Researcher: We have a 72-residue minibinder against a DUF2147 domain-containing protein from Acidocella sp.
Target sequence: MRRNGYLALLFGALLFAPLTPAHATPSTVAASGQMMDEPPIGRWMTPDRDAVIQIAPCGTELCGQIVGMVLQPTDPVPRDWTGASLCGLTIIHAAAEREGDGRVLWRGSIINPHDGAAYHAQLTVGADHRLHLRGYVALPVFGLTQRWTAYNGPDATMDCRLSPTPRPMMTSASS
Starting binder: MRYKVEFENEEEMEEMLEEVKKFMKKFGIPVKTSENPRVKILLQTDDGAFVKINGEYEVWSQEDLEEFERSQ

Predicted starting complex, target first:
């Protein structure tokens, strides 16, 4: 699969990477007693491991910003649909909603940075300590769920670069 | 877990369905359609189905869809 050929470094990876829909089934009613009621604050790596999104308070809501992108040294920093850098772009807005069973769901929107399309989003932190993000149109059934993992790696550069994790090269010592 | 969806008119339903189909195509989500004398499946994915039954529109869960398939 050629990631570079799609020029969608963050688009498919951030929002709706072509993952198997095994985790998108709506039959996964959250099991009682296993839901963590924590807000989805933190740094999160997308499923394709292309980007890091920082979710933090912004007024009474949460906002998610692109704070890291995994780029080869020669790759340019990707740009959004207006031609501006993706670095620092806010793509998530979500507000707390209390469900009928007392649990908190974070609901709002997510923007595809490649084309500016906005989708509804539902966010929770599961018992697996991952961010469960369902992006959808019209009704939640028309969507895709991604699981983002907590990111504890190094900070990106000022222009949001994160190096790929290269394998060490085995080289003979010259001295 | 079935529920009804109401539209002001057929154009509103068709506009929504077009938006959904664009989303599914864009993200590579496989979709199916089918027709049966009692139930028209307008869009089906692994997550469920949007159907027309008895002149009304409904959303069916994956479990509802499996039950329907067993009853055919």
């Amino acid at each position: 699969m050629r990631r570079n050929g799609y020029l969608a470094l963050l688009f498919g990876a951030l929002l709706f990477a072509p993952l198997t829909p095994a985790h998108a089934t709506p039959s996964t009613v959250a099991a009682s007693g296993q839901m963590m009621d924590e807000p989805p604050i933190g740094r999160w790596m997308t499923p394709d491991r292309d980007a890091v999104i920082q979710i933090a308070p912004c007024g009474t809501e949460l906002c998610g910003q692109i704070v890291g992108m995994v780029l080869q040294p020669t790759d340019p920093v990707p740009r959004d649909w207006t031609g501006a850098s993706l670095c620092g772009l806010t793509i998530i807005h979500a507000a707390a909603e209390r469900e009928g069973d007392g649990r908190v769901l974070w609901r709002g929107s997510i923007i595809n940075p490649h084309d500016g399309a906005a989708y509804h989003a539902q966010l929770t932190v599961g018992a697996d300590h991952r961010l469960h993000l369902r992006g959808y149109v019209a009704l939640p059934v028309f969507g895709l769920t991604q699981r983002w993992t907590a990111y504890n790696g190094p900070d990106a550069t000022m222009d949001c670069r994160l190096s790929p994790t290269p394998r060490p090269m085995m080289t003979s010592a010259s001295s | 877990m079935r529920y009804k969806v109401e539209f002001e008119n057929e154009e509103e339903m068709e506009e929504m369905l077009e938006e959904v189909k664009k989303f599914m195509k864009k993200f590579g989500i496989p979709v199916k359609t089918s027709e049966n004398p009692r139930v028209k499946i307008l869009l089906q994915t692994d997550d469920g189905a949007f159907v027309k039954i008895n002149g009304e529109y409904e959303v069916w869960s994956q479990e509802d869809l499996e039950e329907f398939e067993r009853s055919q």
Where do the two meet?

Modeller: On the target, mostly at the loop from Val137 to Phe142, with Gly143 and Leu144 beyond it, Tyr119 and Arg134 on nearby strands, and Phe11 on a helix. The binder covers this largely greasy surface with its first helix, helped by its strands. Its Lys26 pairs with the target's Asp115, and its Asp47 with the target's Arg134. Every structure and binding effect we discuss is a computer prediction, not a laboratory measurement.

Researcher: The first candidate combines four edits: Met24 to Phe on helix 1, Ile29 to Val in a loop, Val39 to Met on strand 3 and Asp46 to Glu in a loop. What do they do to affinity for the target?

Modeller: Together they raise it, by prediction, so this candidate becomes the running best. Met24 packs against the target's Phe142; Phe24 covers Phe142 and Gly143. Val29 packs on the target's Leu144, which Ile29 only grazes. Positions 39 and 46 make no steady contact afterwards. An aromatic ring plausibly suits this greasy patch, but the pose also shifts and the four effects can't be separated.

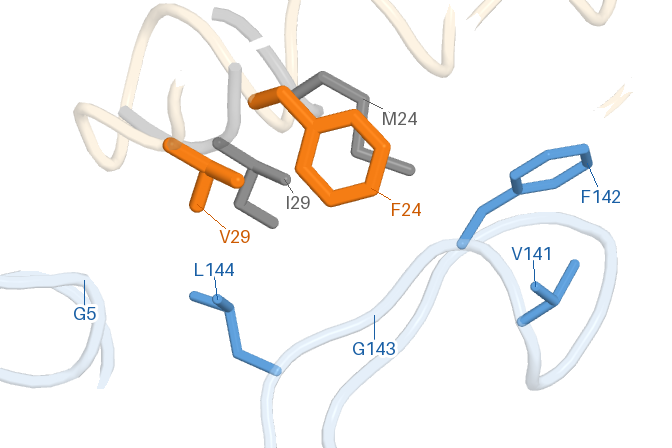
Met24 to Phe and Ile29 to Val near the target's Phe142, Gly143 and Leu144; old side chains are gray, new ones orange and target residues blue. Here and below, any dashes link polar atoms that lie close in one sampled model; the text goes by what most predictions agree on, which may be fewer bonds.

Researcher: Next, Tyr3 to Trp on strand 1, with Met16 to Lys, Glu19 to Thr and Phe27 to Leu on helix 1. Do these favour or disfavour binding?

Modeller: They disfavour it strongly in the predictions, and the running best stands. Before the edits, Met16 packs on the target's Ala138 and Phe142, and Phe27 on its Tyr119 and Leu144, while Tyr3 and Glu19 touch the loop only lightly. Afterwards the model finds no reliable placement, so there are no new contacts to read. Putting a charge at 16, in greasy surroundings, may contribute, but no single edit can be blamed.

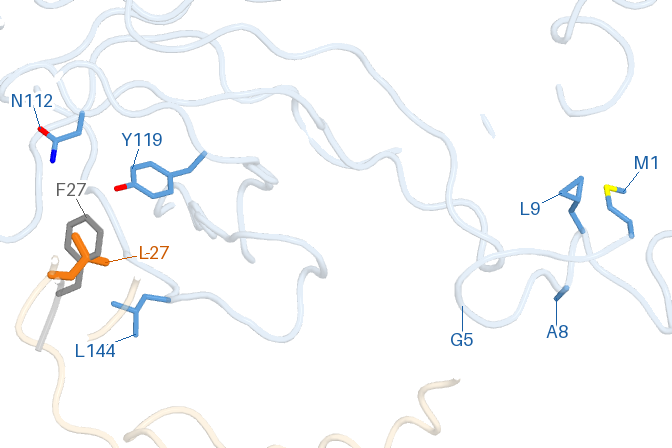
Phe27 to Leu, with the target's Leu9, Tyr119 and Leu144 among the residues drawn.

Researcher: Does the candidate with Thr45 to Val on strand 3 and Phe50 to Ile on strand 4 bind the target better?

Modeller: Yes, predicted binding goes up, and the pair is carried forward. Thr45 has no steady contact, whereas Val45 packs on the target's Phe142. Ile50 keeps the packing on Phe142 that Phe50 has. Elsewhere, Glu19 gains Val137 and Phe24 gains Leu144, while the binder's Val5 loses its packing on Leu139. Swapping a polar side chain for a greasy one beside Phe142 is a likely help, though the edits come as a pair.

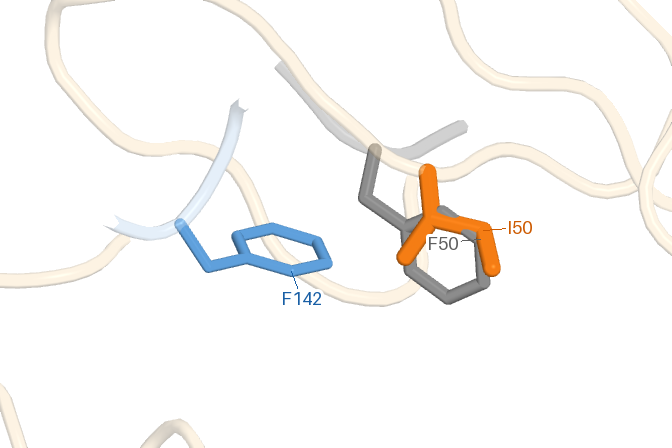
Phe50 to Ile beside the target's Phe142.

Researcher: Now a single edit on helix 1, Val20 to Leu. What happens to affinity?

Modeller: It drops sharply, according to the model, so Val20 stays. Val20 packs on the target's Val137 and Phe142. Leu20 keeps Phe142 but trades Val137 for Ala138, and nearby Phe24 loses Gly143. Both side chains are greasy, and these modest changes don't really explain so large a fall.

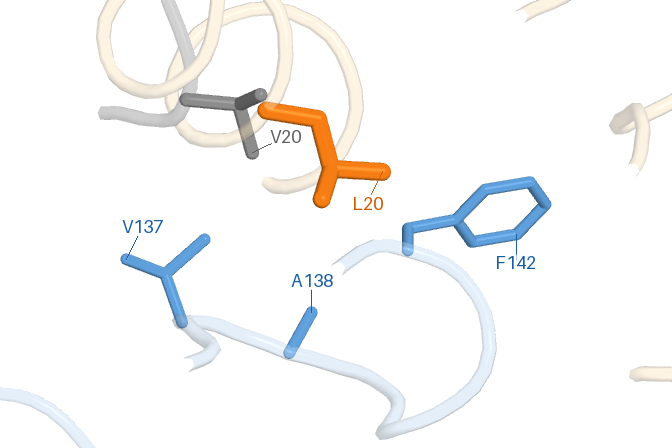
Val20 to Leu, with the target's Val137, Ala138 and Phe142.

Researcher: Phe23 to Ala on helix 1, together with Ala49 to Arg on strand 4: for or against binding?

Modeller: Heavily against, by prediction; the running best is unchanged. Phe23 packs on the target's Tyr119, Val137, Gly143 and Leu144, while Ala23 only brushes Val137. Position 49 stays at the fringe, lightly touching Val141 either way. The pose shifts, and Asp47 loses its salt bridge with Arg134. Losing a large aromatic side chain probably matters, but Arg49 is not ruled out as a cause.

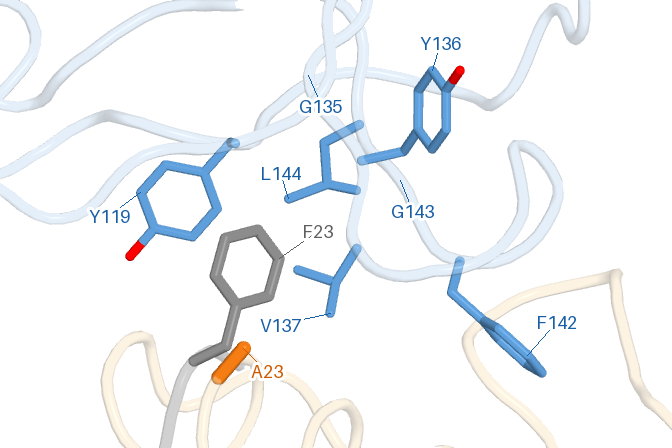
Phe23 to Ala, with the target's Tyr119, Val137, Gly143 and Leu144 among the residues drawn.

Researcher: Would Phe27 to Trp, also on helix 1, make the binder bind better?

Modeller: No, it is predicted to bind worse, so Phe27 is kept. Phe27 packs on the target's Phe11, Tyr119 and Leu144. Trp27 holds on to Leu144 but swaps the other two for Leu9 and Leu14, and Val29 loses Leu144. Trp is aromatic too, so its extra bulk may be what fits poorly here.

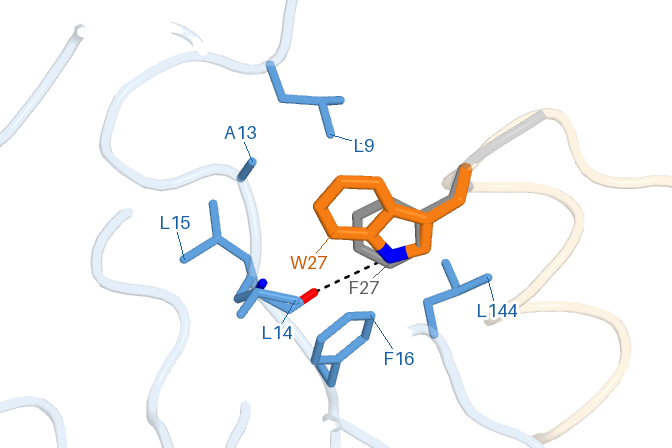
Phe27 to Trp, with the target's Leu9, Leu14 and Leu144 among the residues drawn.

Researcher: And Phe24 to Gln, one edit on the same helix: what does it do to affinity?

Modeller: It lowers predicted affinity by a wide margin, and the candidate is dropped. Phe24 packs on the target's Phe142, Gly143 and Leu144. Gln24 gives up that packing for a side-chain hydrogen bond to the backbone of Phe142. One polar contact probably doesn't repay the lost greasy one.

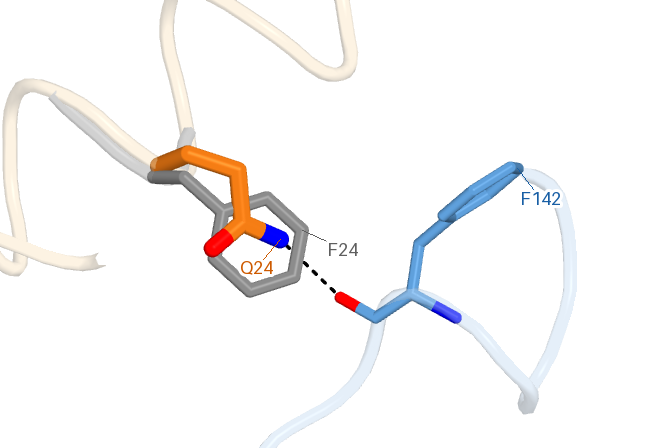
Phe24 to Gln at the target's Phe142.

Researcher: Val20 to Glu on helix 1, with Glu46 to His in the loop. Is binding favoured or disfavoured?

Modeller: Strongly disfavoured in the model, so neither edit is kept. Glu20 still packs on the target's Val137 and Phe142, and its side chain adds a hydrogen bond to the backbone of Leu139. At 46, light touches on Phe16, Ala17 and Leu19 shrink to Leu19 alone. The contact list looks respectable, so the fall isn't obvious from it; a charge in greasy surroundings is one possible cost.

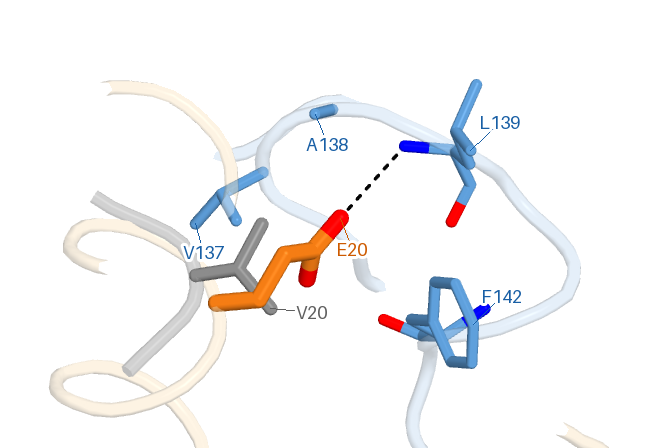
Val20 to Glu, with the target's Val137, Ala138, Leu139 and Phe142.

Researcher: Does Asp47 to Arg, in the loop before strand 4, improve binding?

Modeller: No, the prediction is weaker binding, and Asp47 remains. Asp47 forms a salt bridge with the target's Arg134. Arg47 packs on Arg134 and Val141, but it sets two positive charges close together, which likely repel.

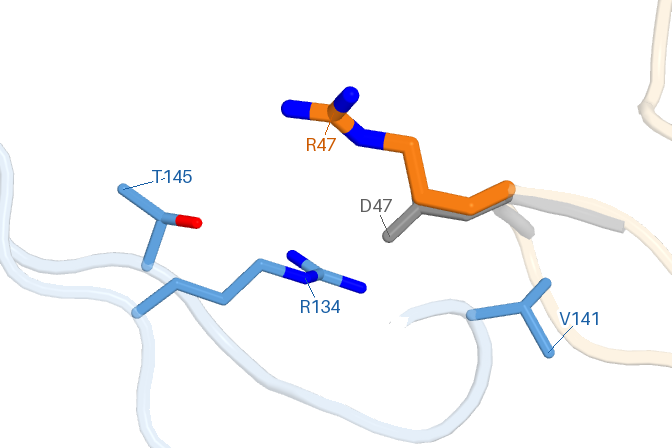
Asp47 to Arg, with the target's Arg134, Val141 and Thr145.

Researcher: What do Phe23 to Leu and Phe24 to Met, neighbours on helix 1, do to affinity together?

Modeller: They cut it severely, the model says, leaving the running best in place. The two Phe side chains share the target's Phe142, Gly143 and Leu144, with Phe23 also reaching Tyr119 and Val137. Leu23 and Met24 have no steady contact, and the pose shifts. Greasy character alone seems not to be enough at this pair, though the edits can't be told apart.

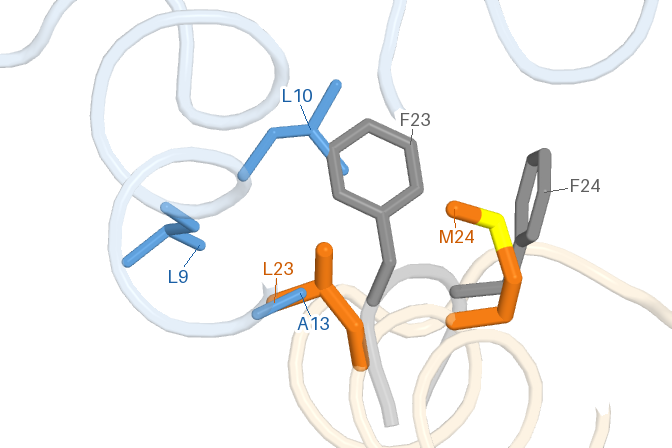
Phe23 to Leu and Phe24 to Met, with the target's Leu9, Leu10 and Ala13.

Researcher: Phe27 to Gly, on its own: does that favour binding?

Modeller: It disfavours binding by a large predicted margin, and Phe27 stays again. Gly27 has no side chain to replace the packing on the target's Phe11, Tyr119 and Leu144. The pose moves, and Val29 loses Leu144 as well.

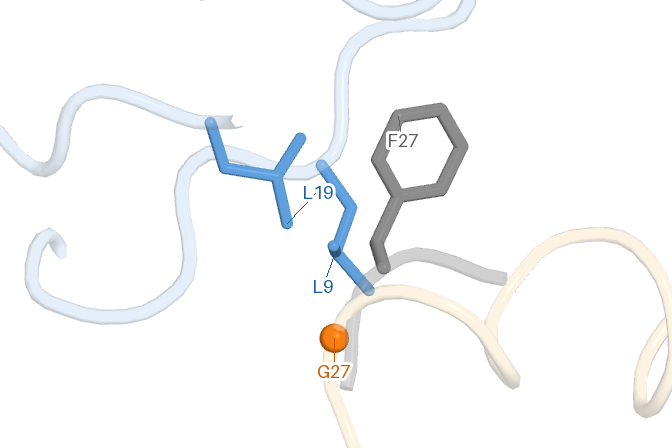
Phe27 to Gly, with the target's Leu9 and Leu19.

Researcher: A fourfold candidate: Tyr3 to Ile on strand 1, then Val20 to Phe, Phe24 to Gln and Phe27 to Ser on helix 1. Better binding?

Modeller: No, far worse by prediction, and nothing is carried forward. Phe24 and Phe27 supply much of the packing on the target's Phe11, Tyr119, Phe142 and Leu144, and both become polar. The model gives no trustworthy pose, so the new contacts are unknown. Losing both rings is a reasonable suspect, but the other two edits may share the blame.

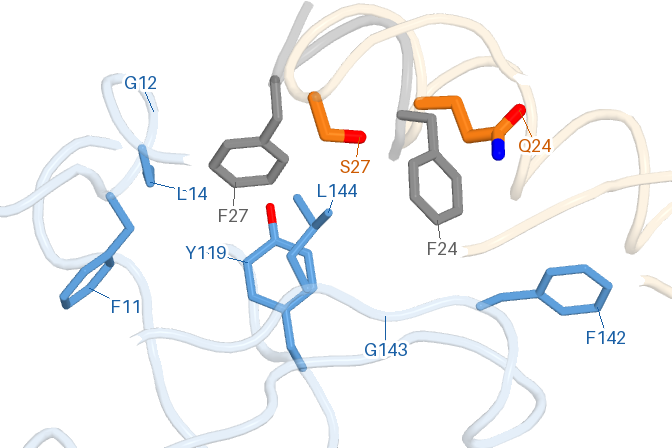
Phe27 to Ser and Phe24 to Gln, with the target's Phe11, Tyr119, Phe142 and Leu144 among the residues drawn.

Researcher: Met16 to Thr and Lys26 to Arg, both on helix 1. What is the effect on affinity?

Modeller: A large predicted loss, so both original residues stay. Arg26 keeps the salt bridge with the target's Asp115 and the hydrogen bond to Tyr119. Met16 packs on Ala138, whereas Thr16 just grazes it. The smaller, more polar Thr may therefore be the weak point, but the pose shifts and the edits aren't tested separately.

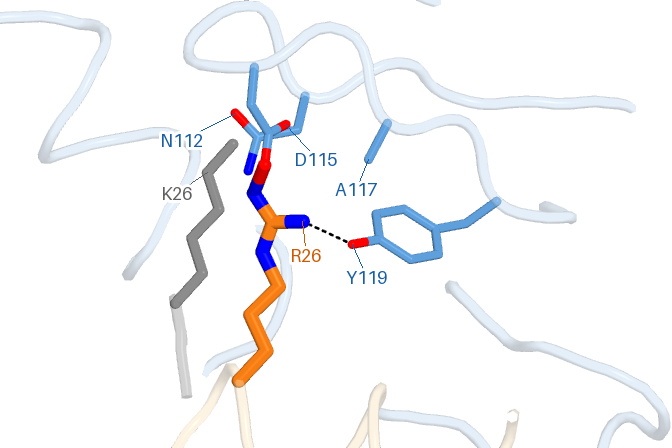
Lys26 to Arg, with the target's Asp115 and Tyr119 among the residues drawn.

Researcher: Back to the loop, with Asp47 to Leu. For or against?

Modeller: Against: predicted binding weakens, and Asp47 holds its place. Leu47 still packs on the target's Arg134 but cannot pair with its charge, the likeliest cost. Val45 gains Val141, while Phe27 loses Phe11.

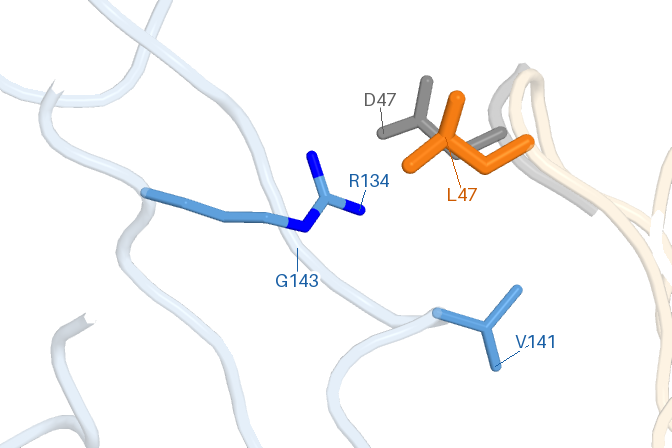
Asp47 to Leu, with the target's Arg134, Val141 and Gly143.

Researcher: Does Ile50 to Arg, on strand 4, help the binder?

Modeller: No, the model has it binding far worse, so Ile50 is retained. Both side chains pack on the target's Phe142, so contact alone doesn't explain the fall. A charge set against a greasy ring is a plausible reason.

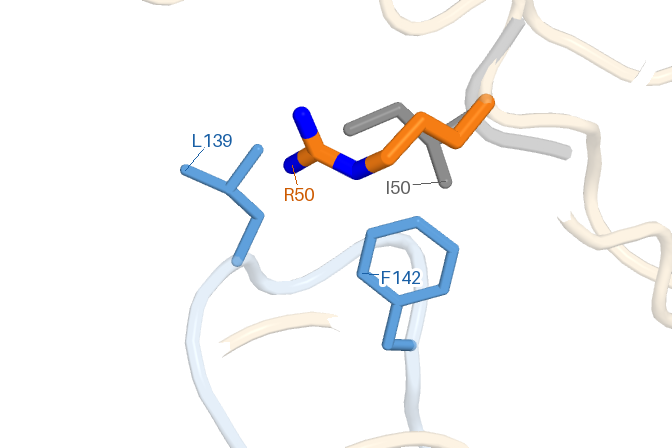
Ile50 to Arg, with the target's Leu139 and Phe142.

Researcher: And Val5 to Tyr, on strand 1: what does it do to affinity?

Modeller: It raises predicted affinity and becomes the running best. Val5 barely reaches the target's Leu139; Tyr5 packs on it, as Tyr3 and Met16 now do. Asp47 adds Val141. In exchange, Val20 loses Val137 and Val59 loses Val141. The larger aromatic side chain probably covers Leu139 better.

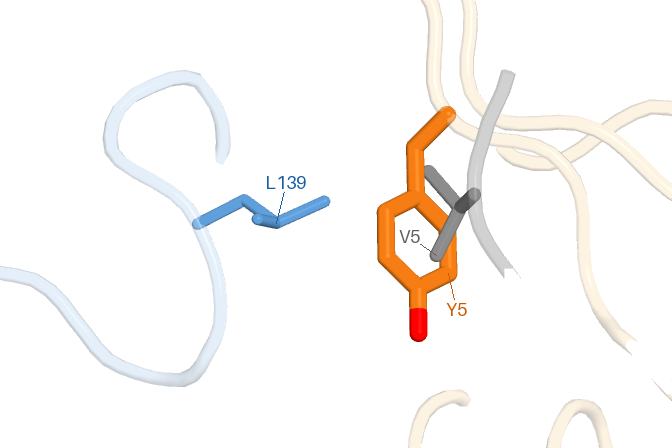
Val5 to Tyr at the target's Leu139.

Researcher: So which design comes out on top?

Modeller: That one, with Val5 to Tyr added to the edits already carried forward. It is predicted to bind far better than the starting design, with a confident interface, though whether it really binds is unknown.
Final binder: MRYKYEFENEEEMEEMLEEVKKFFKKFGVPVKTSENPRMKILLQVEDGAIVKINGEYEVWSQEDLEEFERSQ

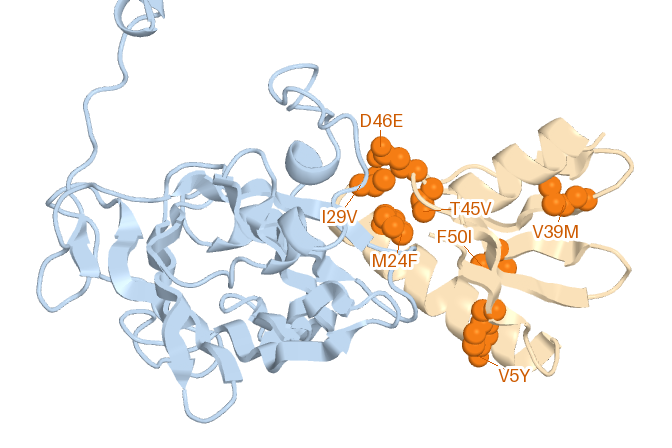
The whole final complex, target pale blue and binder pale orange, with side chains that differ from the start as orange spheres.

Researcher: What does this target want from a binder?

Modeller: The predictions favour an aromatic helix face. Keep Phe at 27, where Trp and Gly each lose out alone. Keep Phe at 24, where Gln fails alone, and at 23, where Ala and Leu fail only alongside other edits. Val suits 20: Leu is much worse by itself, and Glu and Phe fail in combinations. Met at 16 looks safer than Lys or Thr, again with that doubt.

On the strands, Tyr at 5 covers the target's Leu139, and 50 wants a greasy side chain against Phe142, not Arg. Opposite the target's Arg134, position 47 needs a negative charge; Arg and Leu both weaken binding. A positive charge at 26 matches Asp115, and Lys is the proven choice only within these predictions, since Arg keeps the contacts but is never tested alone. Above all, avoid trading the central greasy packing for polar or charged groups, even when they still make contact.